# Shaping a helical minibinder against a DUF6166 domain

Picture a glutamate sitting on a loop, with three lysine and valine side chains from a binder gathered around it. It belongs to our target, a DUF6166 domain-containing protein from Paraglaciecola. Beside it lie strands bearing hydrophobic and basic residues.

Here is the target: MKILLRKVEGANVALVKQDELSIPEILPTRYDLFQYRGGFSWGYKGSGVKNLGYAIAARMLEDEADISVTAMNLVENILSNLDGEREHTLSHATLKDAILQA

And here is the starting minibinder, 90 residues long: GGGEMTEEEIERALLYLAVVETLFGRLEAETDPERFQKRVKKTRRVIRKLPPKERKEGFKAFRKRLLELQEKKGFEVTEEDLNEEAEDEQ

Predicted complex (target, then binder):
Amino acid sequence: MKILLRKVEGANVALVKQDELSIPEILPTRYDLFQYRGGFSWGYKGSGVKNLGYAIAARMLEDEADISVTAMNLVENILSNLDGEREHTLSHATLKDAILQA
Amino acid sequence: GGGEMTEEEIERALLYLAVVETLFGRLEAETDPERFQKRVKKTRRVIRKLPPKERKEGFKAFRKRLLELQEKKGFEVTEEDLNEEAEDEQ
Repeated sequence: MKILLRKVEGANVALVKQDELSIPEILPTRYDLFQYRGGFSWGYKGSGVKNLGYAIAARMLEDEADISVTAMNLVENILSNLDGEREHTLSHATLKDAILQA
Repeated sequence: GGGEMTEEEIERALLYLAVVETLFGRLEAETDPERFQKRVKKTRRVIRKLPPKERKEGFKAFRKRLLELQEKKGFEVTEEDLNEEAEDEQ
């Protein structure tokens, strides 16, 4: 699984590619988990980056109690540290490592 | 050529659909009537860049969302805003 972070038409958006043979999917915003209507961001700590963290965590976990903790680990350990002005591709291994840091 | 999209074309269409969803969220959050109209025009412009099938579905969703926002927030929505074929204004 890879998360594709892209910059299109003044918006930050994300796709998921489950494997090399899969059709890409939209990574949906999880407004039910974190109510921020401004979309996604990366490269700093803020509501857009938290929004992205929840969306990724919800994709990686089923509806478990750990989604909020996982989202904040993603924000702290990778998403806030990315170059906010660039596009990125995040591998599953990179995401797992960020979640499992203790 | 044919009737099928390449993987690159599919990815581009998905990116633009994700942008439309983001712009719908920004429309919902907007409180200023002038900025709302500006966002409507930008959202229409992005939907028009979708492939024909996705564009038709995007305008269907856009029409529904604008009518809901007019009812909920009292923002003015014109026939031009709802018309897929209307010319974009700046």

Every structure we discuss is computed, and every outcome rests on a prediction model's score for the interface, so nothing here is measured.

The binder's first helix lies across target V8, V13, L15 and I26, while its second meets that glutamate, E9. In each round, a script makes replacements in the incumbent, our best design so far. Both chains have an L15, so I will say whose I mean.

## Round 1

We begin in the first helix with E11→V and V19→A. Binder E11 rests against target L15, and V19 against target V8 and A11.

The pair is superior by the score and gives us a new incumbent. V11 now meets target P24, while A19 keeps only V8. Removing a charge from hydrophobic surroundings may help, though we cannot separate the two replacements.

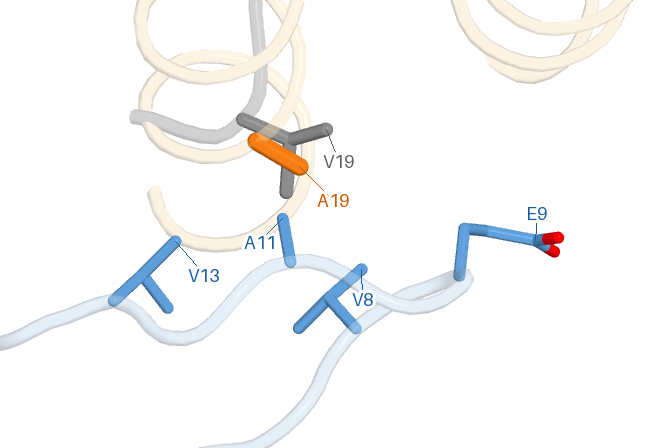
V19→A beside target V8, E9, A11 and V13, with the old side chain gray, the new one orange and the target's residues blue. In every panel, a dashed line is a polar contact in that particular model; the text follows the consensus of the predictions, so the two can differ.

## Round 2

Next come L15→V, Y16→H and A19→P. The binder's leucine touches target R6, V8 and L15, its tyrosine V8 and E9, and its alanine V8.

By the score, this variant is greatly inferior. The model cannot place it reliably. Proline tends to disrupt a helix, and the other two replacements shrink contacting side chains, so there are several suspects.

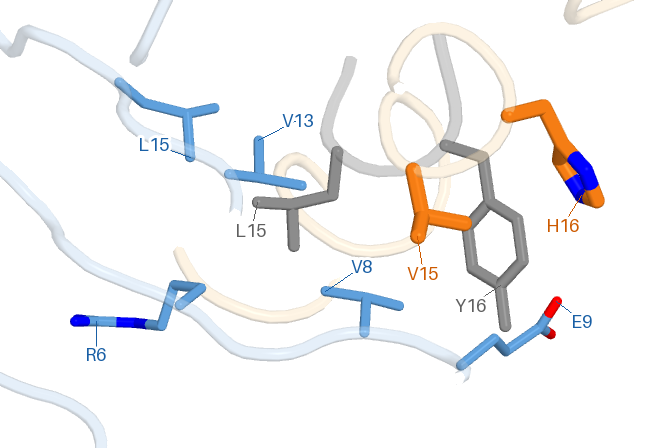
L15→V and Y16→H near target R6, V8, E9, V13 and L15.

## Round 3

Now take L15→A, L17→V and K49→S. Binder L15 lies on the strands, L17 grazes target I26, and K49, in the second helix, forms a salt bridge with target E9.

The result is inferior by the score. V17 settles against I26, but A15 only brushes the strands, S49 has no lasting contact, and binder Y16 stops packing against E9. Those losses probably outweigh the gains, which include extra contacts from binder E7 and V11.

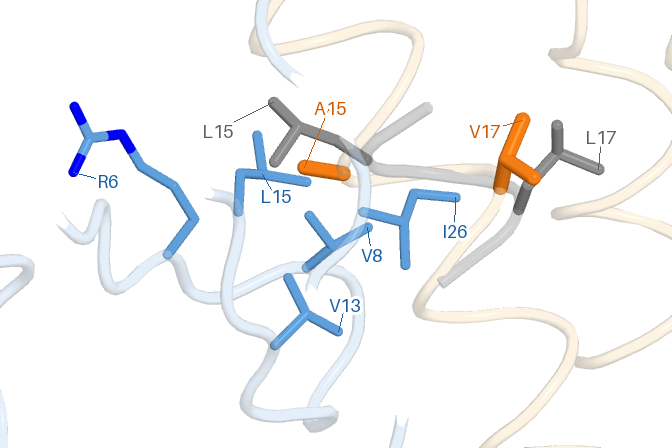
L15→A and L17→V with target R6, V8, V13, L15 and I26.

## Round 4

This round combines L15→F, E28→D and K49→S. Besides the leucine's strand contacts, two salt bridges are involved: binder E28 with target R37, and K49 with E9.

The score ranks it far inferior. F15 misses target V8, and both bridges disappear, although the shorter D28 still touches R37. Binder R45 picks up a bridge to E9, apparently too little to compensate.

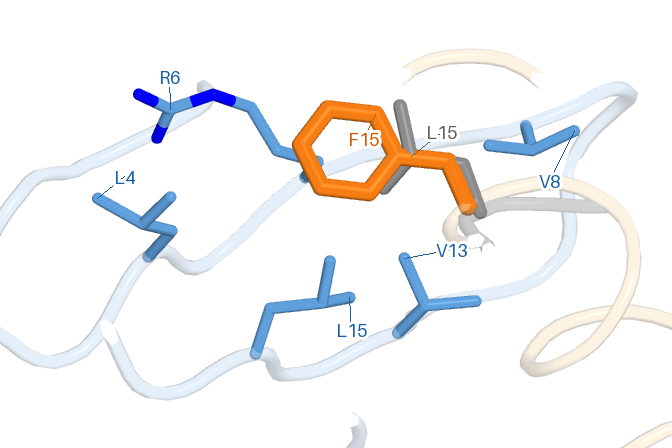
L15→F among target L4, R6, V8, V13 and L15.

## Round 5

Consider L14→A, L15→I and T22→Y. Binder L14 covers target L15 and I26, its neighbor covers R6, V8 and L15, and T22 touches A11.

Here we get a design markedly inferior by the score. Y22 reaches target A11, N12 and G39, but A14 hardly meets I26 and I15 loses R6. Added loop contact seems a poor exchange for thinner hydrophobic packing.

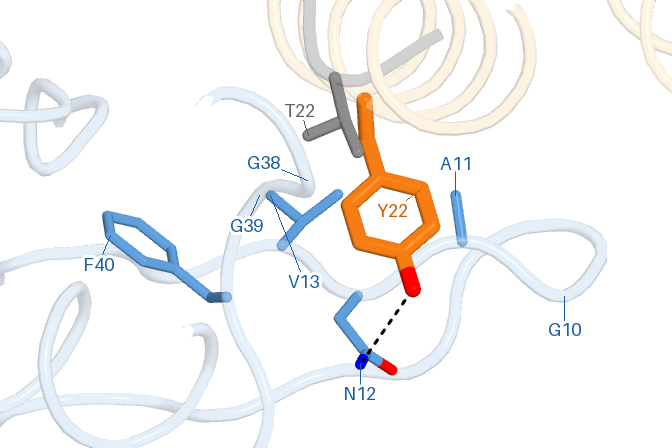
T22→Y beside target A11, N12, G38 and G39.

## Round 6

With L15→E and T22→V, we revisit the leucine on the strands and the threonine against target A11.

The outcome is again far inferior by the score. V22 keeps A11, and E15 even forms a salt bridge with target R6, while retaining V8 and losing target L15. Placing a carboxylate on this hydrophobic patch likely costs more than the bridge returns.

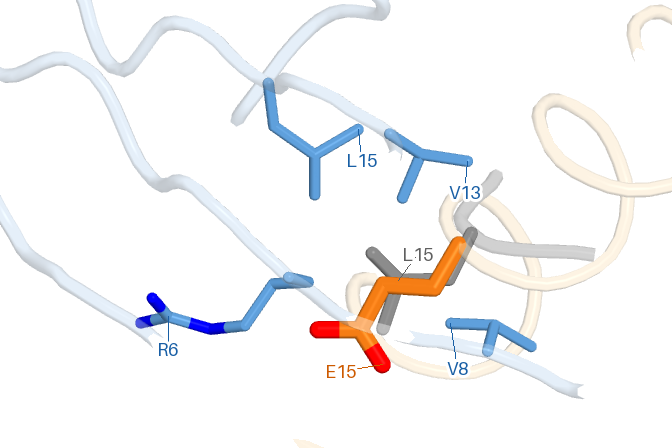
L15→E with target R6, V8, V13 and L15.

## Round 7

Our replacements are V11→A, L17→Y and R26→A. Binder V11 touches target P24, L17 skims I26, and R26 donates hydrogen bonds to the backbone of G10 and G38.

This design proves much inferior by the score, with no dependable docking. Alanine cannot make arginine's side-chain hydrogen bonds, which is one plausible cause among three changes.

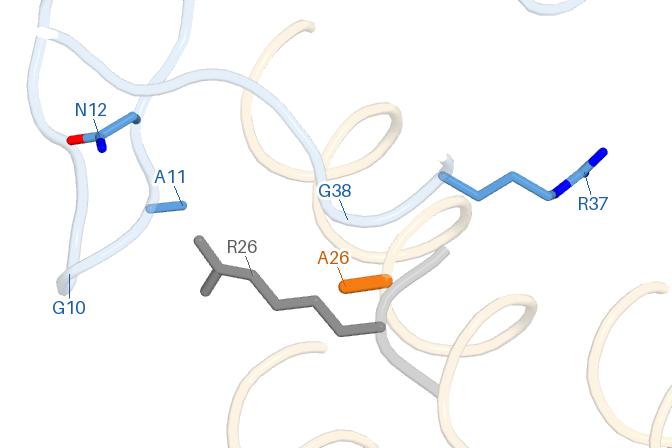
R26→A near target G10, A11, N12, R37 and G38.

## Round 8

We turn to E7→K, I10→V and K49→R. Binder E7 pairs with target K17, I10 lightly touches I23, and K49 pairs with E9.

By the score, the variant is about level, so the incumbent stays. R49 preserves the bridge and V10 the light touch, while K7 makes no steady contact. I infer that the K17 bridge is dispensable here and that either basic residue can serve E9.

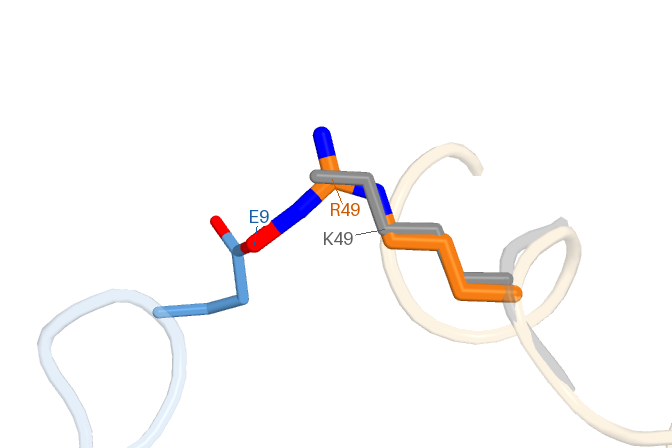
K49→R opposite target E9.

## Round 9

Next we have E7→Y, Y16→E and G25→W. Binder E7 bridges to target K17, Y16 lies against V8 and E9, and G25 just reaches R37.

The score finds this combination far inferior. No trustworthy complex emerges. A glutamate at 16 might repel target E9, and tryptophan may not fit where glycine sat.

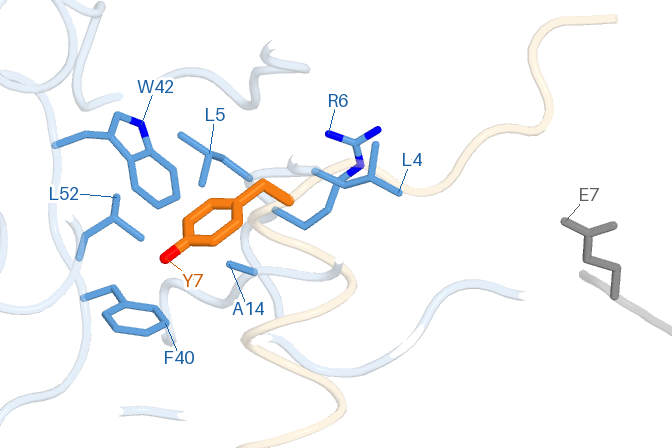
E7→Y, with the variant laid onto the earlier design's pose, alongside target L4, L5, R6, A14, F40, W42 and L52.

## Round 10

Now for L14→M, G25→H and V46→R. Binder L14 contacts target L15 and I26, G25 is at the fringe of R37, and V46 rests against E9.

What comes back is heavily inferior by the score. Its placement is uncertain, so contacts cannot explain the result. Offering E9 another positive charge does not rescue this combination.

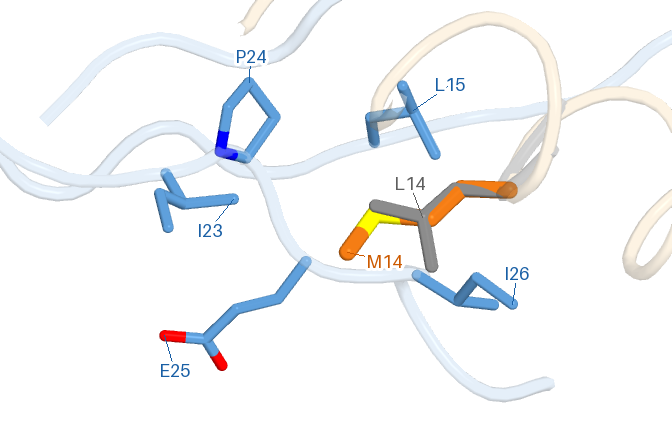
L14→M near target L15, I23, P24, E25 and I26.

## Round 11

Here we try A18→L, E28→D and K49→Q. Binder A18 nestles against target V13 and I26, while the other two make the bridges to R37 and E9.

Against the incumbent, this is far inferior by the score. The model finds no convincing arrangement. Leucine may crowd the space alanine fills, but both charge pairs are also altered.

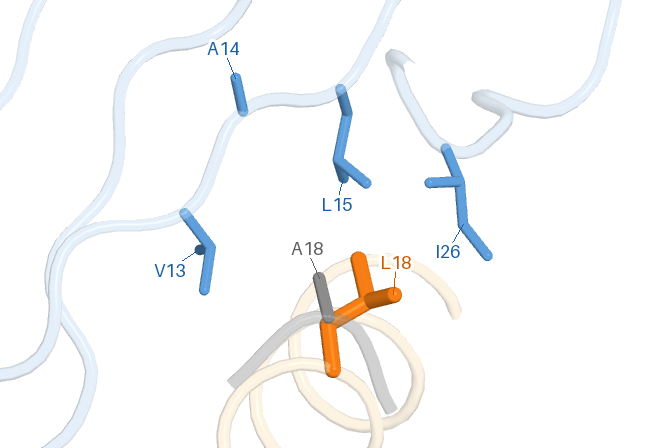
A18→L beside target V13, A14, L15 and I26.

## Round 12

A13→L, Q37→R and E71→A fall in the binder's first, second and third helices, respectively. None of the old residues holds a steady contact with the target.

The score judges this design superior, and it becomes the incumbent. The new residues make no steady contact either, although binder E7 now also touches target P24. An effect on the binder's own fold is conceivable, but the contacts leave the gain largely unexplained.

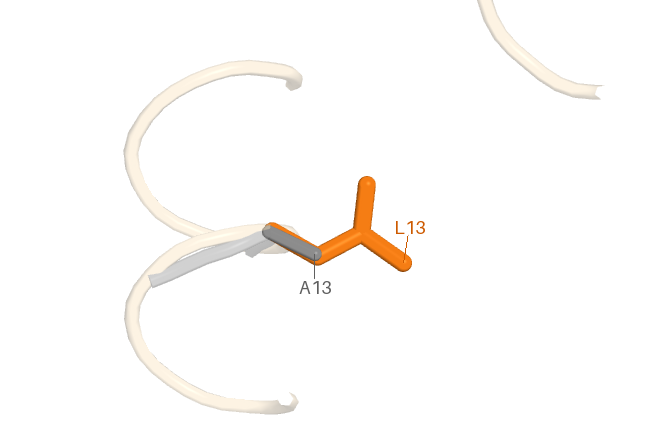
A13→L, with no target residue close enough to be drawn.

## Round 13

On that background we make L15→I and V46→E. The leucine spans target R6, V8 and L15, and the valine touches E9.

This pair comes out far inferior by the score, without a reliable binding geometry. Repulsion between the new glutamate and target E9 is a reasonable guess, with isoleucine possibly adding to the loss.

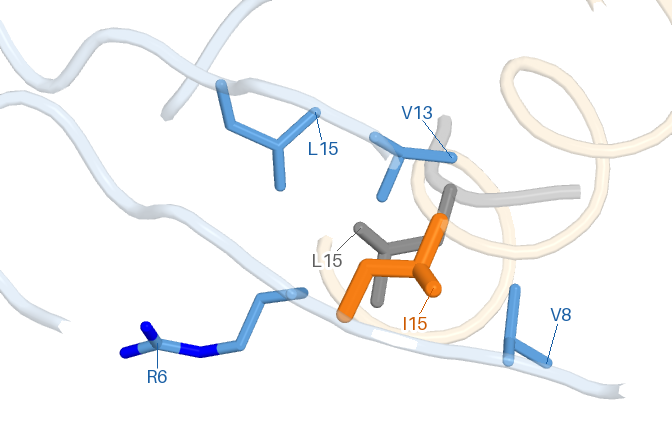
L15→I near target R6, V8, V13 and L15.

## Round 14

L15→I returns, this time with E7→T. The leucine has its usual strand contacts, and binder E7 touches target K17 and P24.

The variant is inferior by the score. T7 loses steady contact. I15 keeps the leucine's partners and adds V13, yet binder A19 comes off V8. Since round 8 tolerates losing E7, I suspect isoleucine's branching near the backbone changes how the helix sits.

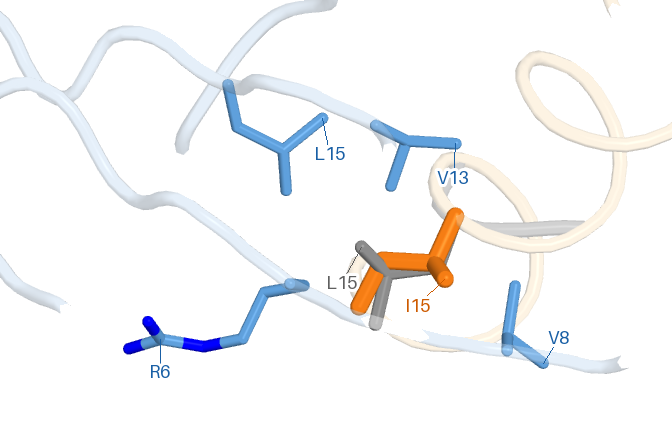
L15→I against target R6, V8, V13 and L15.

## Round 15

Take A18→R and K49→V. The alanine faces target V13 and I26, and the lysine pairs with E9.

By the score, we land on a far inferior design. The model cannot settle its position. A long, charged side chain probably suits alanine's snug hydrophobic spot poorly, and valine cannot pair with E9.

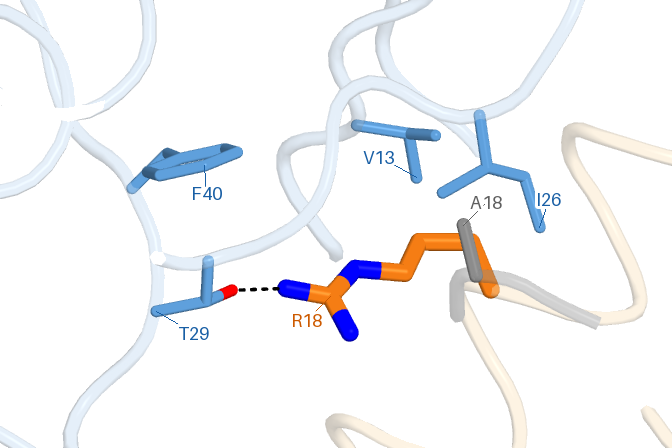
A18→R near target V13, I26, T29 and F40.

## Round 16

We now apply Y16→M, G25→A and A29→N. Binder Y16 packs against target V8 and E9 and hydrogen-bonds to E9, while the other two only skirt R37.

Together they are inferior by the score. A25 and N29 both engage R37, and A25 adds target Y31. M16, however, keeps only the packing against E9. Losing the tyrosine's ring and hydrogen bond may be the greater effect.

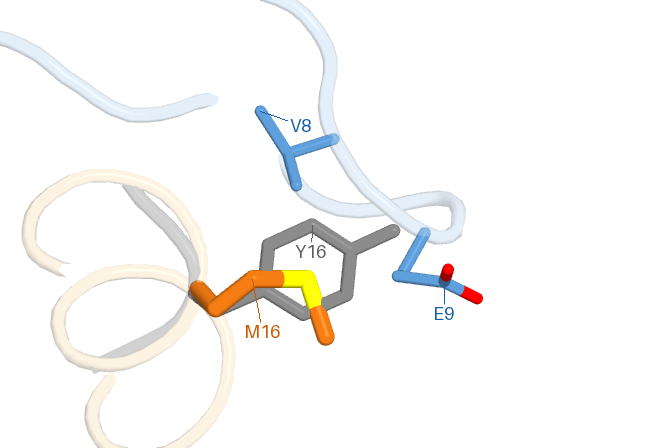
Y16→M beside target V8 and E9.

## Round 17

Consider L15→F with R26→M. The leucine sits on the strands, and the arginine hydrogen-bonds to the backbone of target G10 and G38.

The score marks this one as greatly inferior. F15 spreads over target L4, R6, V8, V13 and L15, but M26 merely leans on G38, and binder E7 loses P24. Broader contact is evidently not enough; the missing hydrogen bonds or an awkward fit for the ring could be responsible.

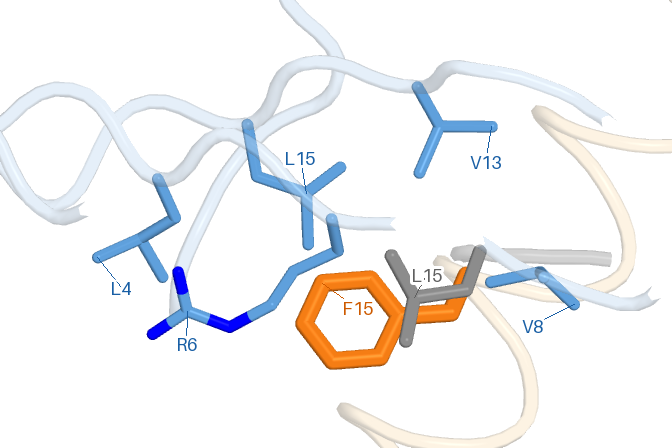
L15→F with target L4, R6, V8, V13 and L15.

## What this target wants

Our best design comes from round 12. It carries E11→V, V19→A, A13→L, Q37→R and E71→A, is superior to the start by the score, and has a confidently predicted interface.

Its sequence is: GGGEMTEEEIVRLLLYLAAVETLFGRLEAETDPERFRKRVKKTRRVIRKLPPKERKEGFKAFRKRLLELQAKKGFEVTEEDLNEEAEDEQ

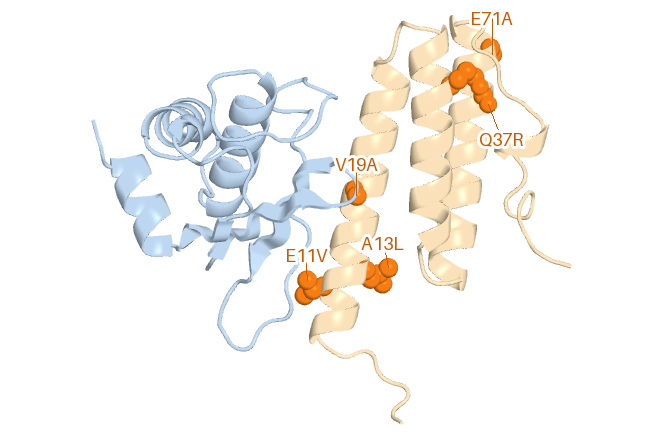
The whole final complex, target pale blue and binder pale orange, with side chains that differ from the start as orange spheres.

Because replacements always come in groups, our lessons about single positions are inferences. The predictions favor a hydrophobic face on the first helix: binder V11 against target P24, L14 against I26, and L15 across R6, V8 and the target's L15. Every variant that gives up that last leucine is inferior. Small residues suit the neighboring positions, with binder A18 against V13 and I26, A19 against V8, and T22 against A11.

Around this core, the predictions favor attending to target E9 with binder Y16, K42, V46 and a basic residue at 49. They also favor R26 for the glycine backbones and E28 for target R37, whereas the bridge from E7 looks optional. For predicted binding, avoid bulk at 18, proline at 19, acids facing E9 or the hydrophobic patch, and extra contacts bought at the expense of these.